# A minibinder for a Calocera cornea CENP-V/GFA domain protein

A phenylalanine set among prolines, in a loop near the N terminus, is the most distinctive residue of this site. The target is a CENP-V/GFA domain-containing protein from Calocera cornea HHB12733, and the binder was a helical chain of 81 residues. All structures, and every gain, loss or tie described here, were computed rather than measured.

Target: MSANIPTEAPKPFEPLHGECTCGNIKYEVVAPPVGKPCLCHCNNCKRQTGSMFTSNVIVLRETLNITGKYKVWSRGDDGKGWSSLFCPECGTPICSFRDDRPDKAVVRIGTLDSRDLVRLEKPVLEMFCARKIGWPADVEGAAQFEEWPTRDDLSQVDGSASIT

Starting binder: QSPEEAKKAAELFRKQVKDPEKAAKRAAMSVETMKMLLRLAEEDPEKFMKALQAQFPKLKPEAIPKYIKYLGLSYPEVLFQ

The two are predicted to dock like this:
Amino acid sequence: MSANIPTEAPKPFEPLHGECTCGNIKYEVVAPPVGKPCLCHCNNCKRQTGSMFTSNVIVLRETLNITGKYKVWSRGDDGKGWSSLFCPECGTPICSFRDDRPDKAVVRIGTLDSRDLVRLEKPVLEMFCARKIGWPADVEGAAQFEEWPTRDDLSQVDGSASIT
Amino acid sequence: QSPEEAKKAAELFRKQVKDPEKAAKRAAMSVETMKMLLRLAEEDPEKFMKALQAQFPKLKPEAIPKYIKYLGLSYPEVLFQ
Repeated sequence: MSANIPTEAPKPFEPLHGECTCGNIKYEVVAPPVGKPCLCHCNNCKRQTGSMFTSNVIVLRETLNITGKYKVWSRGDDGKGWSSLFCPECGTPICSFRDDRPDKAVVRIGTLDSRDLVRLEKPVLEMFCARKIGWPADVEGAAQFEEWPTRDDLSQVDGSASIT
Repeated sequence: QSPEEAKKAAELFRKQVKDPEKAAKRAAMSVETMKMLLRLAEEDPEKFMKALQAQFPKLKPEAIPKYIKYLGLSYPEVLFQ
């Protein structure tokens, strides 16, 4: 077995870039997100963003480089809550993370630059559809769950045929 | 040390990347590139690390093991709200 290097070097991954409304917070994701995009219709997502749902990707925290003076707000005092990272100058929510999963962050993909947002696949699932407001259309082809999916549900959403 | 780190990362990569087509898609690279990385991980860990780093030039070295583990996952990560 030989270690063949292609004649042309593969192109490096171009980071995804985003920012808050005023530009004081900028970020980049320096490797592909670890999950495909999803929508969440839960009440907390609506309140925190002022929208009918959130659109998200999960990234490893180590791949998310944030610059600027952000603030973090935490929901729970017992460590079972969520934390939200946002721009204190303009209020833009950038990402959230679970206090018990600090290695991952949920990036609000609406804060990505448009040139990078179009590089993402369309959402593959919608969570908390029990709280979905009626007038937003369903995302075609996305799996819908009344609340959050189980791990078995997630294996079906991957879209890969299972090999037994 | 850089040589020892390269060997450990290469061993982890070979362990985690069982389906090169899925890993290539997750890493936004061609299947040919992913298979070349697998060959380098076995034959030349230092070249493996250089090739991997060239793919993700802003990825910090300490993040590499966690990213390699992601390439082995069989389903997308979803954080529950």

Each step mutated the current lead, initially the starting binder, and was compared with it.

## Step 1: F56L+Q81K

With F56L+Q81K, predicted binding was much weaker, and the binder could not be placed reliably. Its loop residue Phe56 had rested against the target's Phe13, Ala31 and Pro32, while terminal Gln81 only grazed the target's Trp148. Leucine may have covered the Phe13 patch less well than a ring.

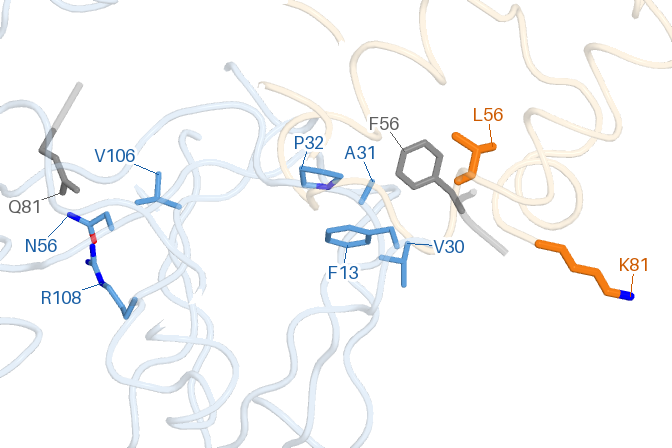
F56L+Q81K overlaid on the earlier pose near target Phe13, Pro32 and Val106, with old side chains gray, new ones orange and target residues blue. Here and below, any dashes link polar atoms that lie close in one sampled model; some don't hold up in repeat predictions, and the text doesn't count them.

## Step 2: K66R+Y70F+E77N

K66R+Y70F+E77N was predicted to destabilize the complex greatly, and no dependable pose emerged. The binder's Lys66 and Glu77 had formed salt bridges with target Glu62 and Lys104, respectively, and its Tyr70 had hydrogen-bonded to the target's Pro33 backbone. Losing a hydroxyl and a charge together could have been costly.

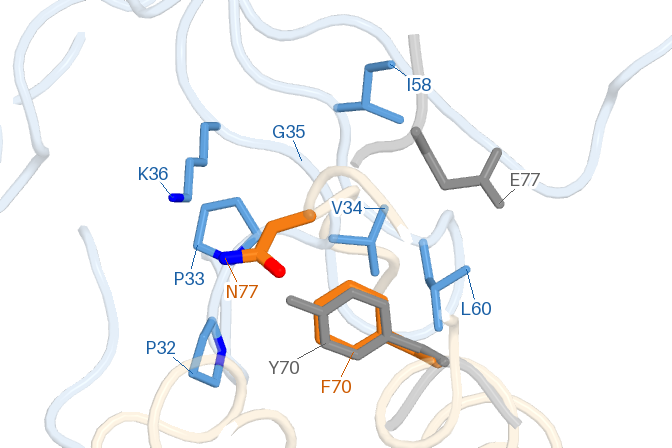
Y70F and E77N on the earlier pose, near target Pro33, Val34 and Ile58.

## Step 3: E43G+Q55L+K58I

The modelled interaction got far weaker with E43G+Q55L+K58I, leaving the pose uncertain. Isoleucine could not replace the salt bridge from binder Lys58 to target Glu28, nor leucine the hydrogen bond from Gln55 to the target's Lys11 backbone. Glycine may also have loosened helix 3.

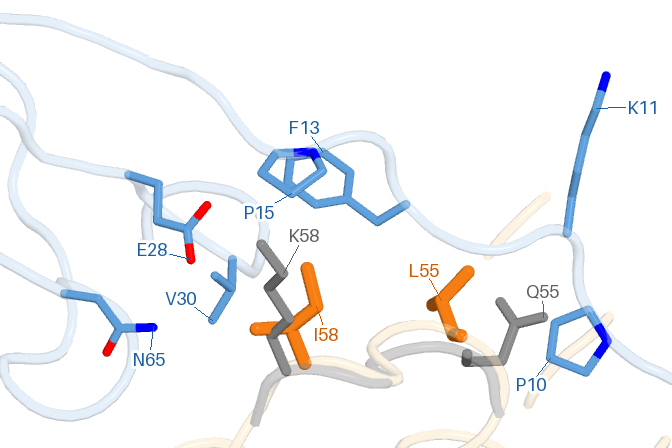
Q55L and K58I near target Lys11, Phe13 and Glu28.

## Step 4: K25D+L79K

K25D+L79K weakened predicted binding, and the placement became unreliable. Binder Lys25 had no steady contact, but Leu79 had nestled against target Ile58, Trp82 and Val106, a hydrophobic surface that probably suited a charge poorly.

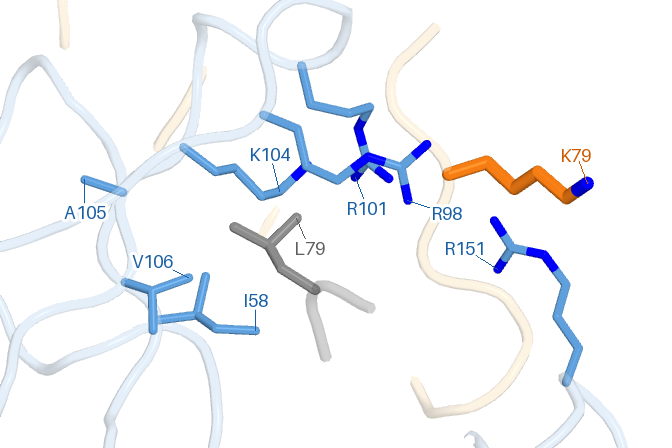
L79K on the earlier pose, near target Ile58, Lys104 and Val106.

## Step 5: E43S+E77R

For E43S+E77R, predicted binding was far weaker, with no trustworthy pose. Binder Glu43 had made no lasting contact. Arginine at 77, however, put a positive charge where glutamate had paired with target Lys104, so repulsion was plausible.

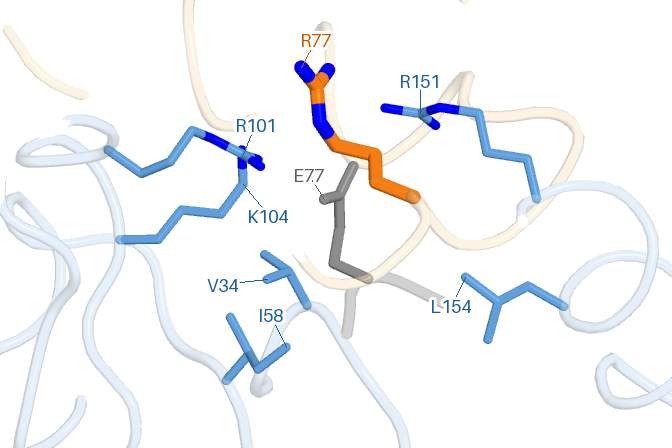
E77R on the earlier pose, near target Val34, Ile58 and Lys104.

## Step 6: A27F+L59N

A27F+L59N was predicted to destabilize the complex, whose arrangement became doubtful. The binder's Leu59 had lain against target Val30 and Thr63, and its Ala27 had brushed Pro32. Either lost hydrophobic packing or crowding by the new ring might have been responsible.

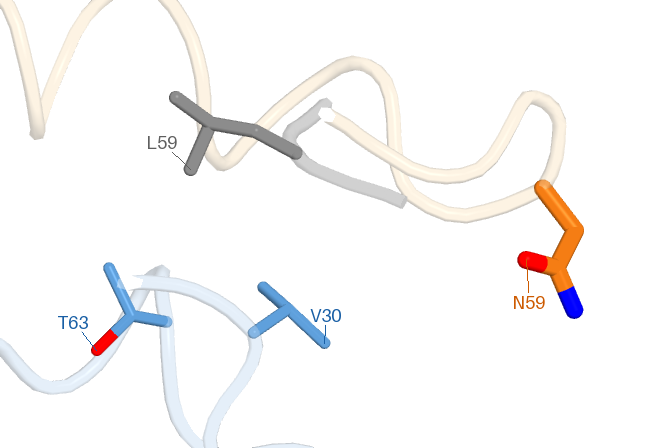
L59N on the earlier pose, beside target Val30 and Thr63.

## Step 7: L79F+Q81E

L79F+Q81E left predicted binding about the same. Binder residue 79 moved from the target's Ile58 patch to Trp148 and Pro149, Glu81 paired with target Arg151, and binder Phe80 picked up Trp82 and Arg98. Gains and losses apparently balanced, and the starting binder remained the current lead.

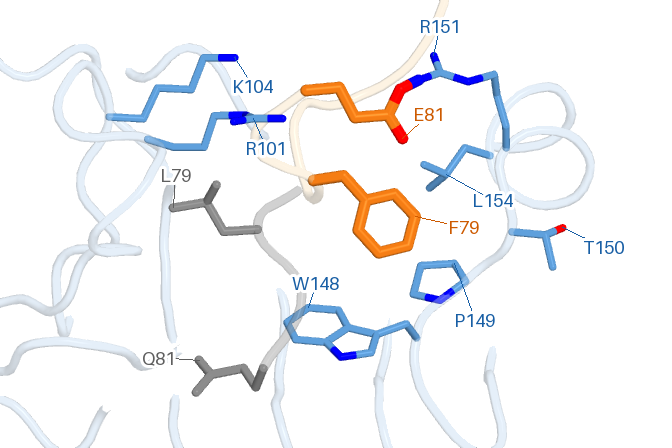
L79F+Q81E near target Trp148, Pro149 and Arg151.

## Step 8: E77W+L79F

With E77W+L79F the modelled interaction got stronger, and this became the current lead. The binder's Trp77 gave up the Lys104 salt bridge but spread across target Gly35, Ile58, Leu125, Leu154, Val157 and Gly159. Its Phe79 kept leucine's partners and added Arg98, Arg101 and Lys104. The rings probably buried more nonpolar surface, though neither mutation was tested alone.

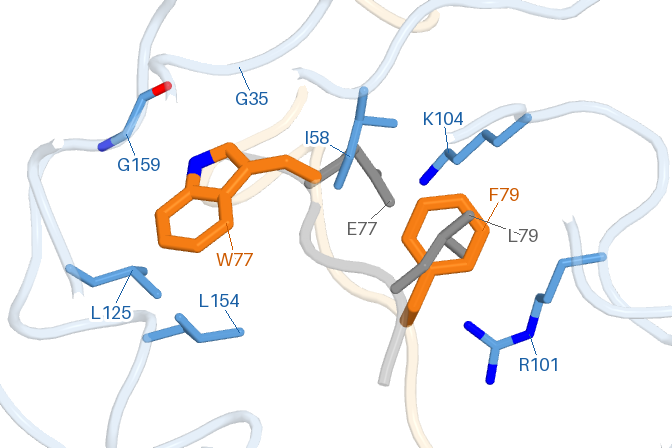
E77W+L79F among target Ile58, Lys104, Leu125 and Leu154.

## Step 9: K22R+Q55L+W77E

Predicted binding became much weaker with K22R+Q55L+W77E. Binder Glu77 recovered its salt bridge to target Lys104 but lost tryptophan's broad packing. Leu55 kept the backbone bond to target Phe13 and touched Pro10, yet lost the bond to Lys11, while binder Ala28 left Phe13. Arg22, like the lysine before it, merely skimmed target Ser160.

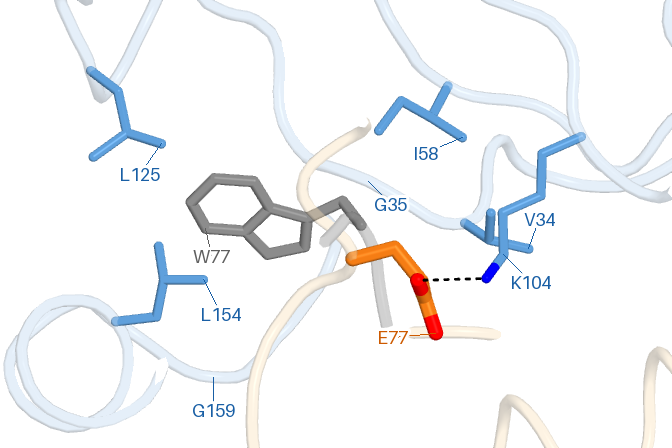
W77E near target Val34, Lys104 and Leu125.

## Step 10: R26K+K66S+F79H

R26K+K66S+F79H made the modelled interaction weaker. Binder Ser66 could not form the salt bridge to target Glu62, and His79 traded phenylalanine's extensive contacts for Leu154 alone. Either loss could have mattered, whereas position 26 stayed peripheral.

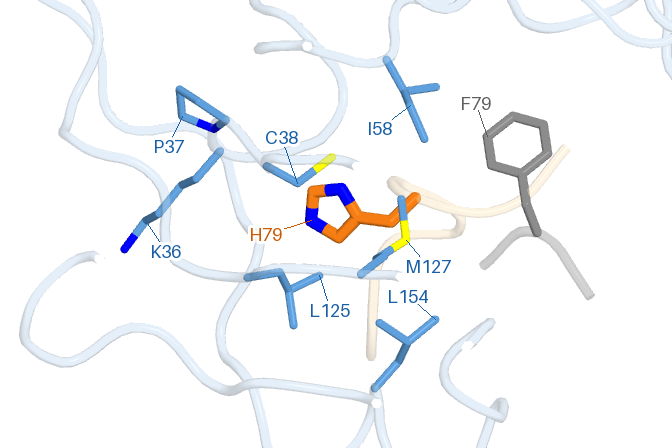
F79H near target Ile58, Met127 and Leu154, with the old binder overlaid on the new pose.

## Step 11: K22R+A28E+M36I

K22R+A28E+M36I was predicted to destabilize the complex severely, and no clear binding mode remained. Binder positions 22 and 36 had been marginal, but Ala28 had sat against target Phe13, where a larger, charged side chain was probably unwelcome.

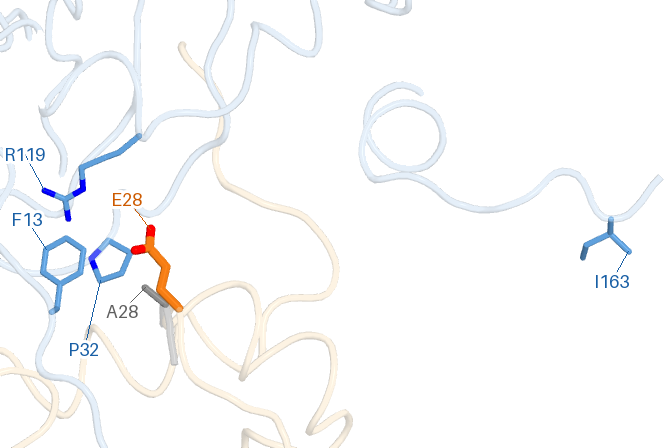
A28E near target Phe13 and Pro32.

## Step 12: K22R+R26A+W77E

Predicted binding was much stronger with K22R+R26A+W77E, which became the current lead. The pose shifted. Binder Arg22 formed a salt bridge with target Asp158, Ala26 stayed peripheral, and Glu77 only brushed Arg151. The target's Asp103 gained a salt bridge from Lys66 and a hydrogen bond from Tyr70. Binder Tyr75 now covered much of Trp77's former surface, and Phe79 lay against target Met127, Trp148, Pro149 and Leu154.

Step 9 had shared K22R and W77E, so keeping Gln55, shortening residue 26, or both, probably made the difference.

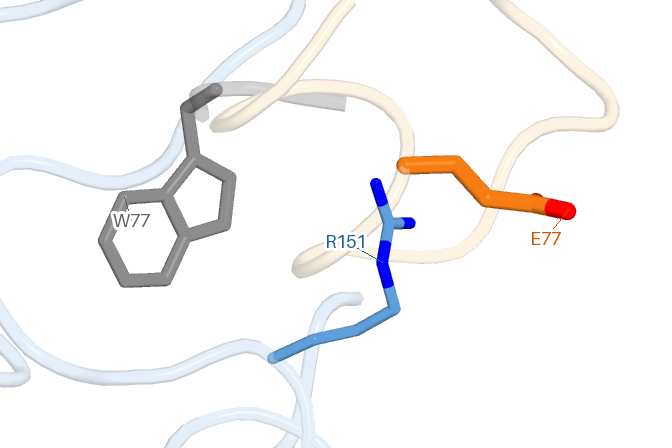
W77E near target Arg151, with the old binder overlaid on the new pose.

## Step 13: A26R+P76E+F79L

The modelled interaction weakened sharply with A26R+P76E+F79L. Binder Leu79 lost target Met127 and the backbone bond to Lys104, Glu76 exchanged Ser155 for Arg151, and Tyr70 stopped packing against Asp103. Arg26 hardly reached the target. Leucine may have underfilled the surface that phenylalanine occupied in this pose.

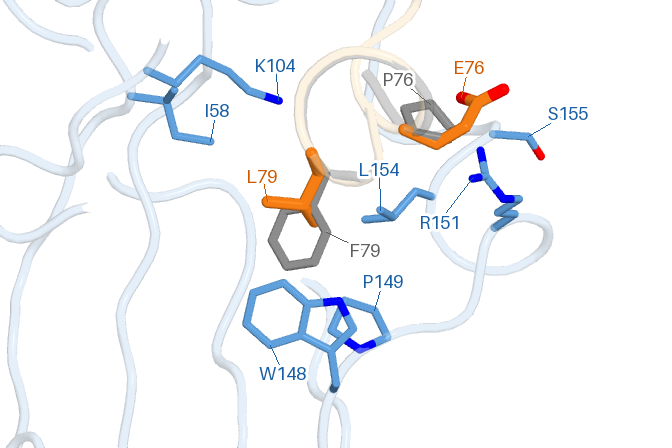
P76E and F79L near target Trp148, Arg151 and Leu154.

## Step 14: A26Y+K66R+Y70W

A26Y+K66R+Y70W gave far weaker predicted binding. Binder Arg66 kept the salt bridge to target Glu62, but both it and Trp70 lost Asp103. New packing of Tyr26 against target Ser160 and Ala161 did not compensate, which suggested that the polar contacts to Asp103 mattered.

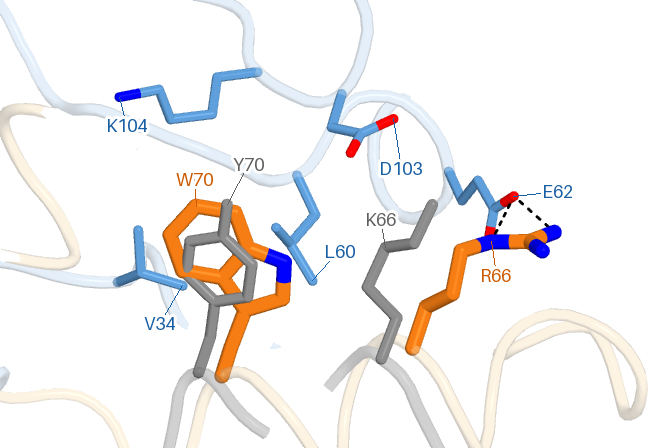
K66R and Y70W near target Glu62, Asp103 and Lys104.

## Step 15: E43K+F56I+K66Q

E43K+F56I+K66Q was predicted to destabilize the complex heavily, and the binder's position was unresolved. Glutamine removed the charge that had bridged target Glu62 and Asp103, and isoleucine removed the ring beside target Phe13. Both were likelier causes than the mutation at 43, which had lacked a steady contact.

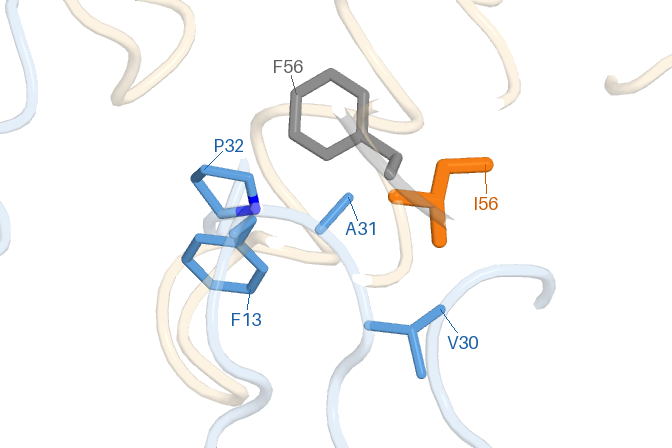
F56I on the earlier pose, near target Phe13, Ala31 and Pro32.

## Step 16: P57Y+K66V+F79H

With P57Y+K66V+F79H, predicted binding fell steeply. In a shifted pose, binder Tyr57 added target Pro15 to its Pro12 contact, but Val66 lost the salt bridges and His79 retained only Leu154. As in step 10, the smaller, more polar ring seemed ill suited to this surface.

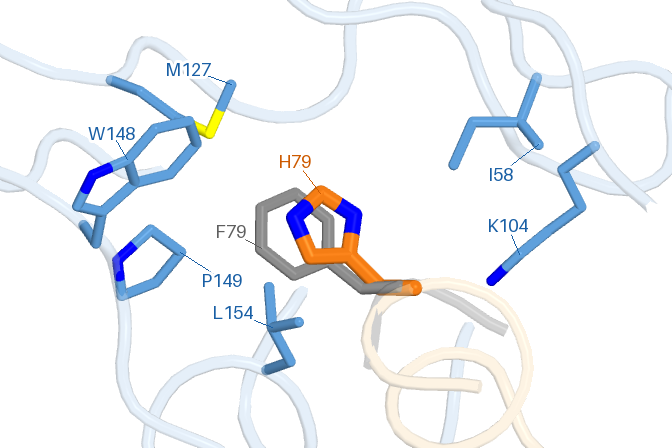
F79H near target Met127, Trp148 and Leu154.

## Step 17: K58R+F79Y+F80H

The modelled interaction was essentially unchanged by K58R+F79Y+F80H, and the current lead stood. Binder Arg58 preserved the salt bridge to target Glu28. Tyr79 lost Trp148 and Pro149 but held Met127, Leu154 and the backbone bond to Lys104, while His80 kept Arg151 and lost Thr150. Enough of the original chemistry apparently survived.

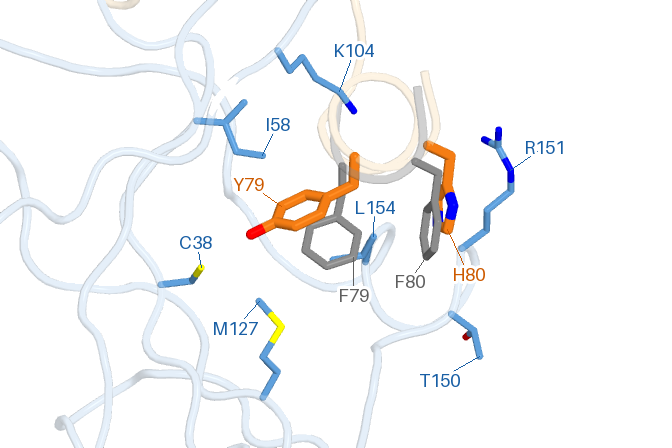
F79Y and F80H near target Met127, Arg151 and Leu154.

## Step 18: Q55M+A63L

Q55M+A63L made predicted binding much weaker. Binder Met55 kept the backbone bond to target Phe13 and added Pro10, and Leu63 still touched Glu62. Binder Tyr70 lost its packing against target Asp103 and Lys104, but these modest changes did not readily explain so large a drop.

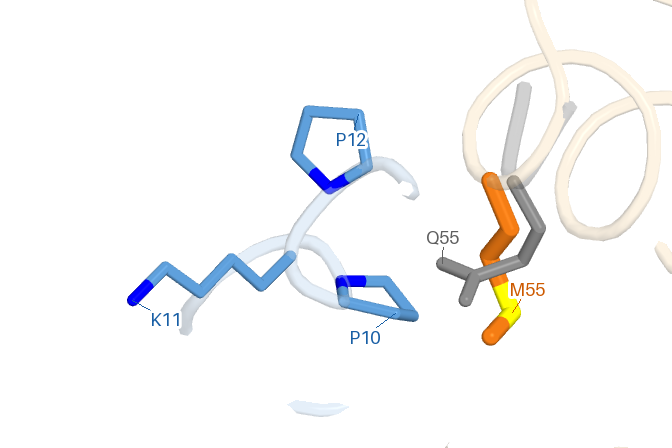
Q55M near target Pro10, Lys11 and Pro12.

## What this target wants

The best design came from step 12, with far stronger predicted binding than the start and a confidently modelled interface. It carried K22R, R26A and L79F, with position 77 back to glutamate.

Final binder: QSPEEAKKAAELFRKQVKDPERAAKAAAMSVETMKMLLRLAEEDPEKFMKALQAQFPKLKPEAIPKYIKYLGLSYPEVFFQ

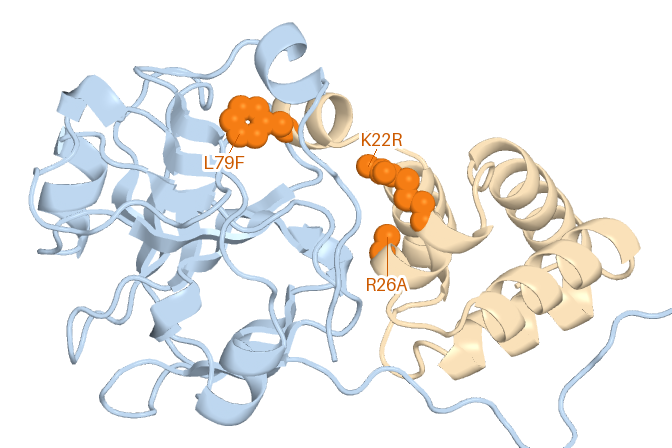
The final complex, with the target pale blue, the binder pale orange and side chains differing from the start as orange spheres.

Because mutations always came in groups, individual preferences were inferences. Around the target's Phe13, Ala31 and Pro32, the predictions favored an aromatic ring at binder position 56, alanine at 28 and glutamine at 55, with leucine at 59 against Val30. For the target's acidic residues, they favored lysine at 66 between Glu62 and Asp103, tyrosine at 70 bonding to Asp103, lysine or arginine at 58 for Glu28, and arginine at 22 for Asp158, together with a small residue at 26. The hydrophobic surface around target Leu154 suited the binder's Tyr75 and Pro76, plus phenylalanine or tyrosine at 79.

The predictions argued against aliphatic replacements at binder positions 55 and 56, a charge at 28, histidine or lysine at 79, and mutations at 66 or 70 that gave up the contacts to target Asp103.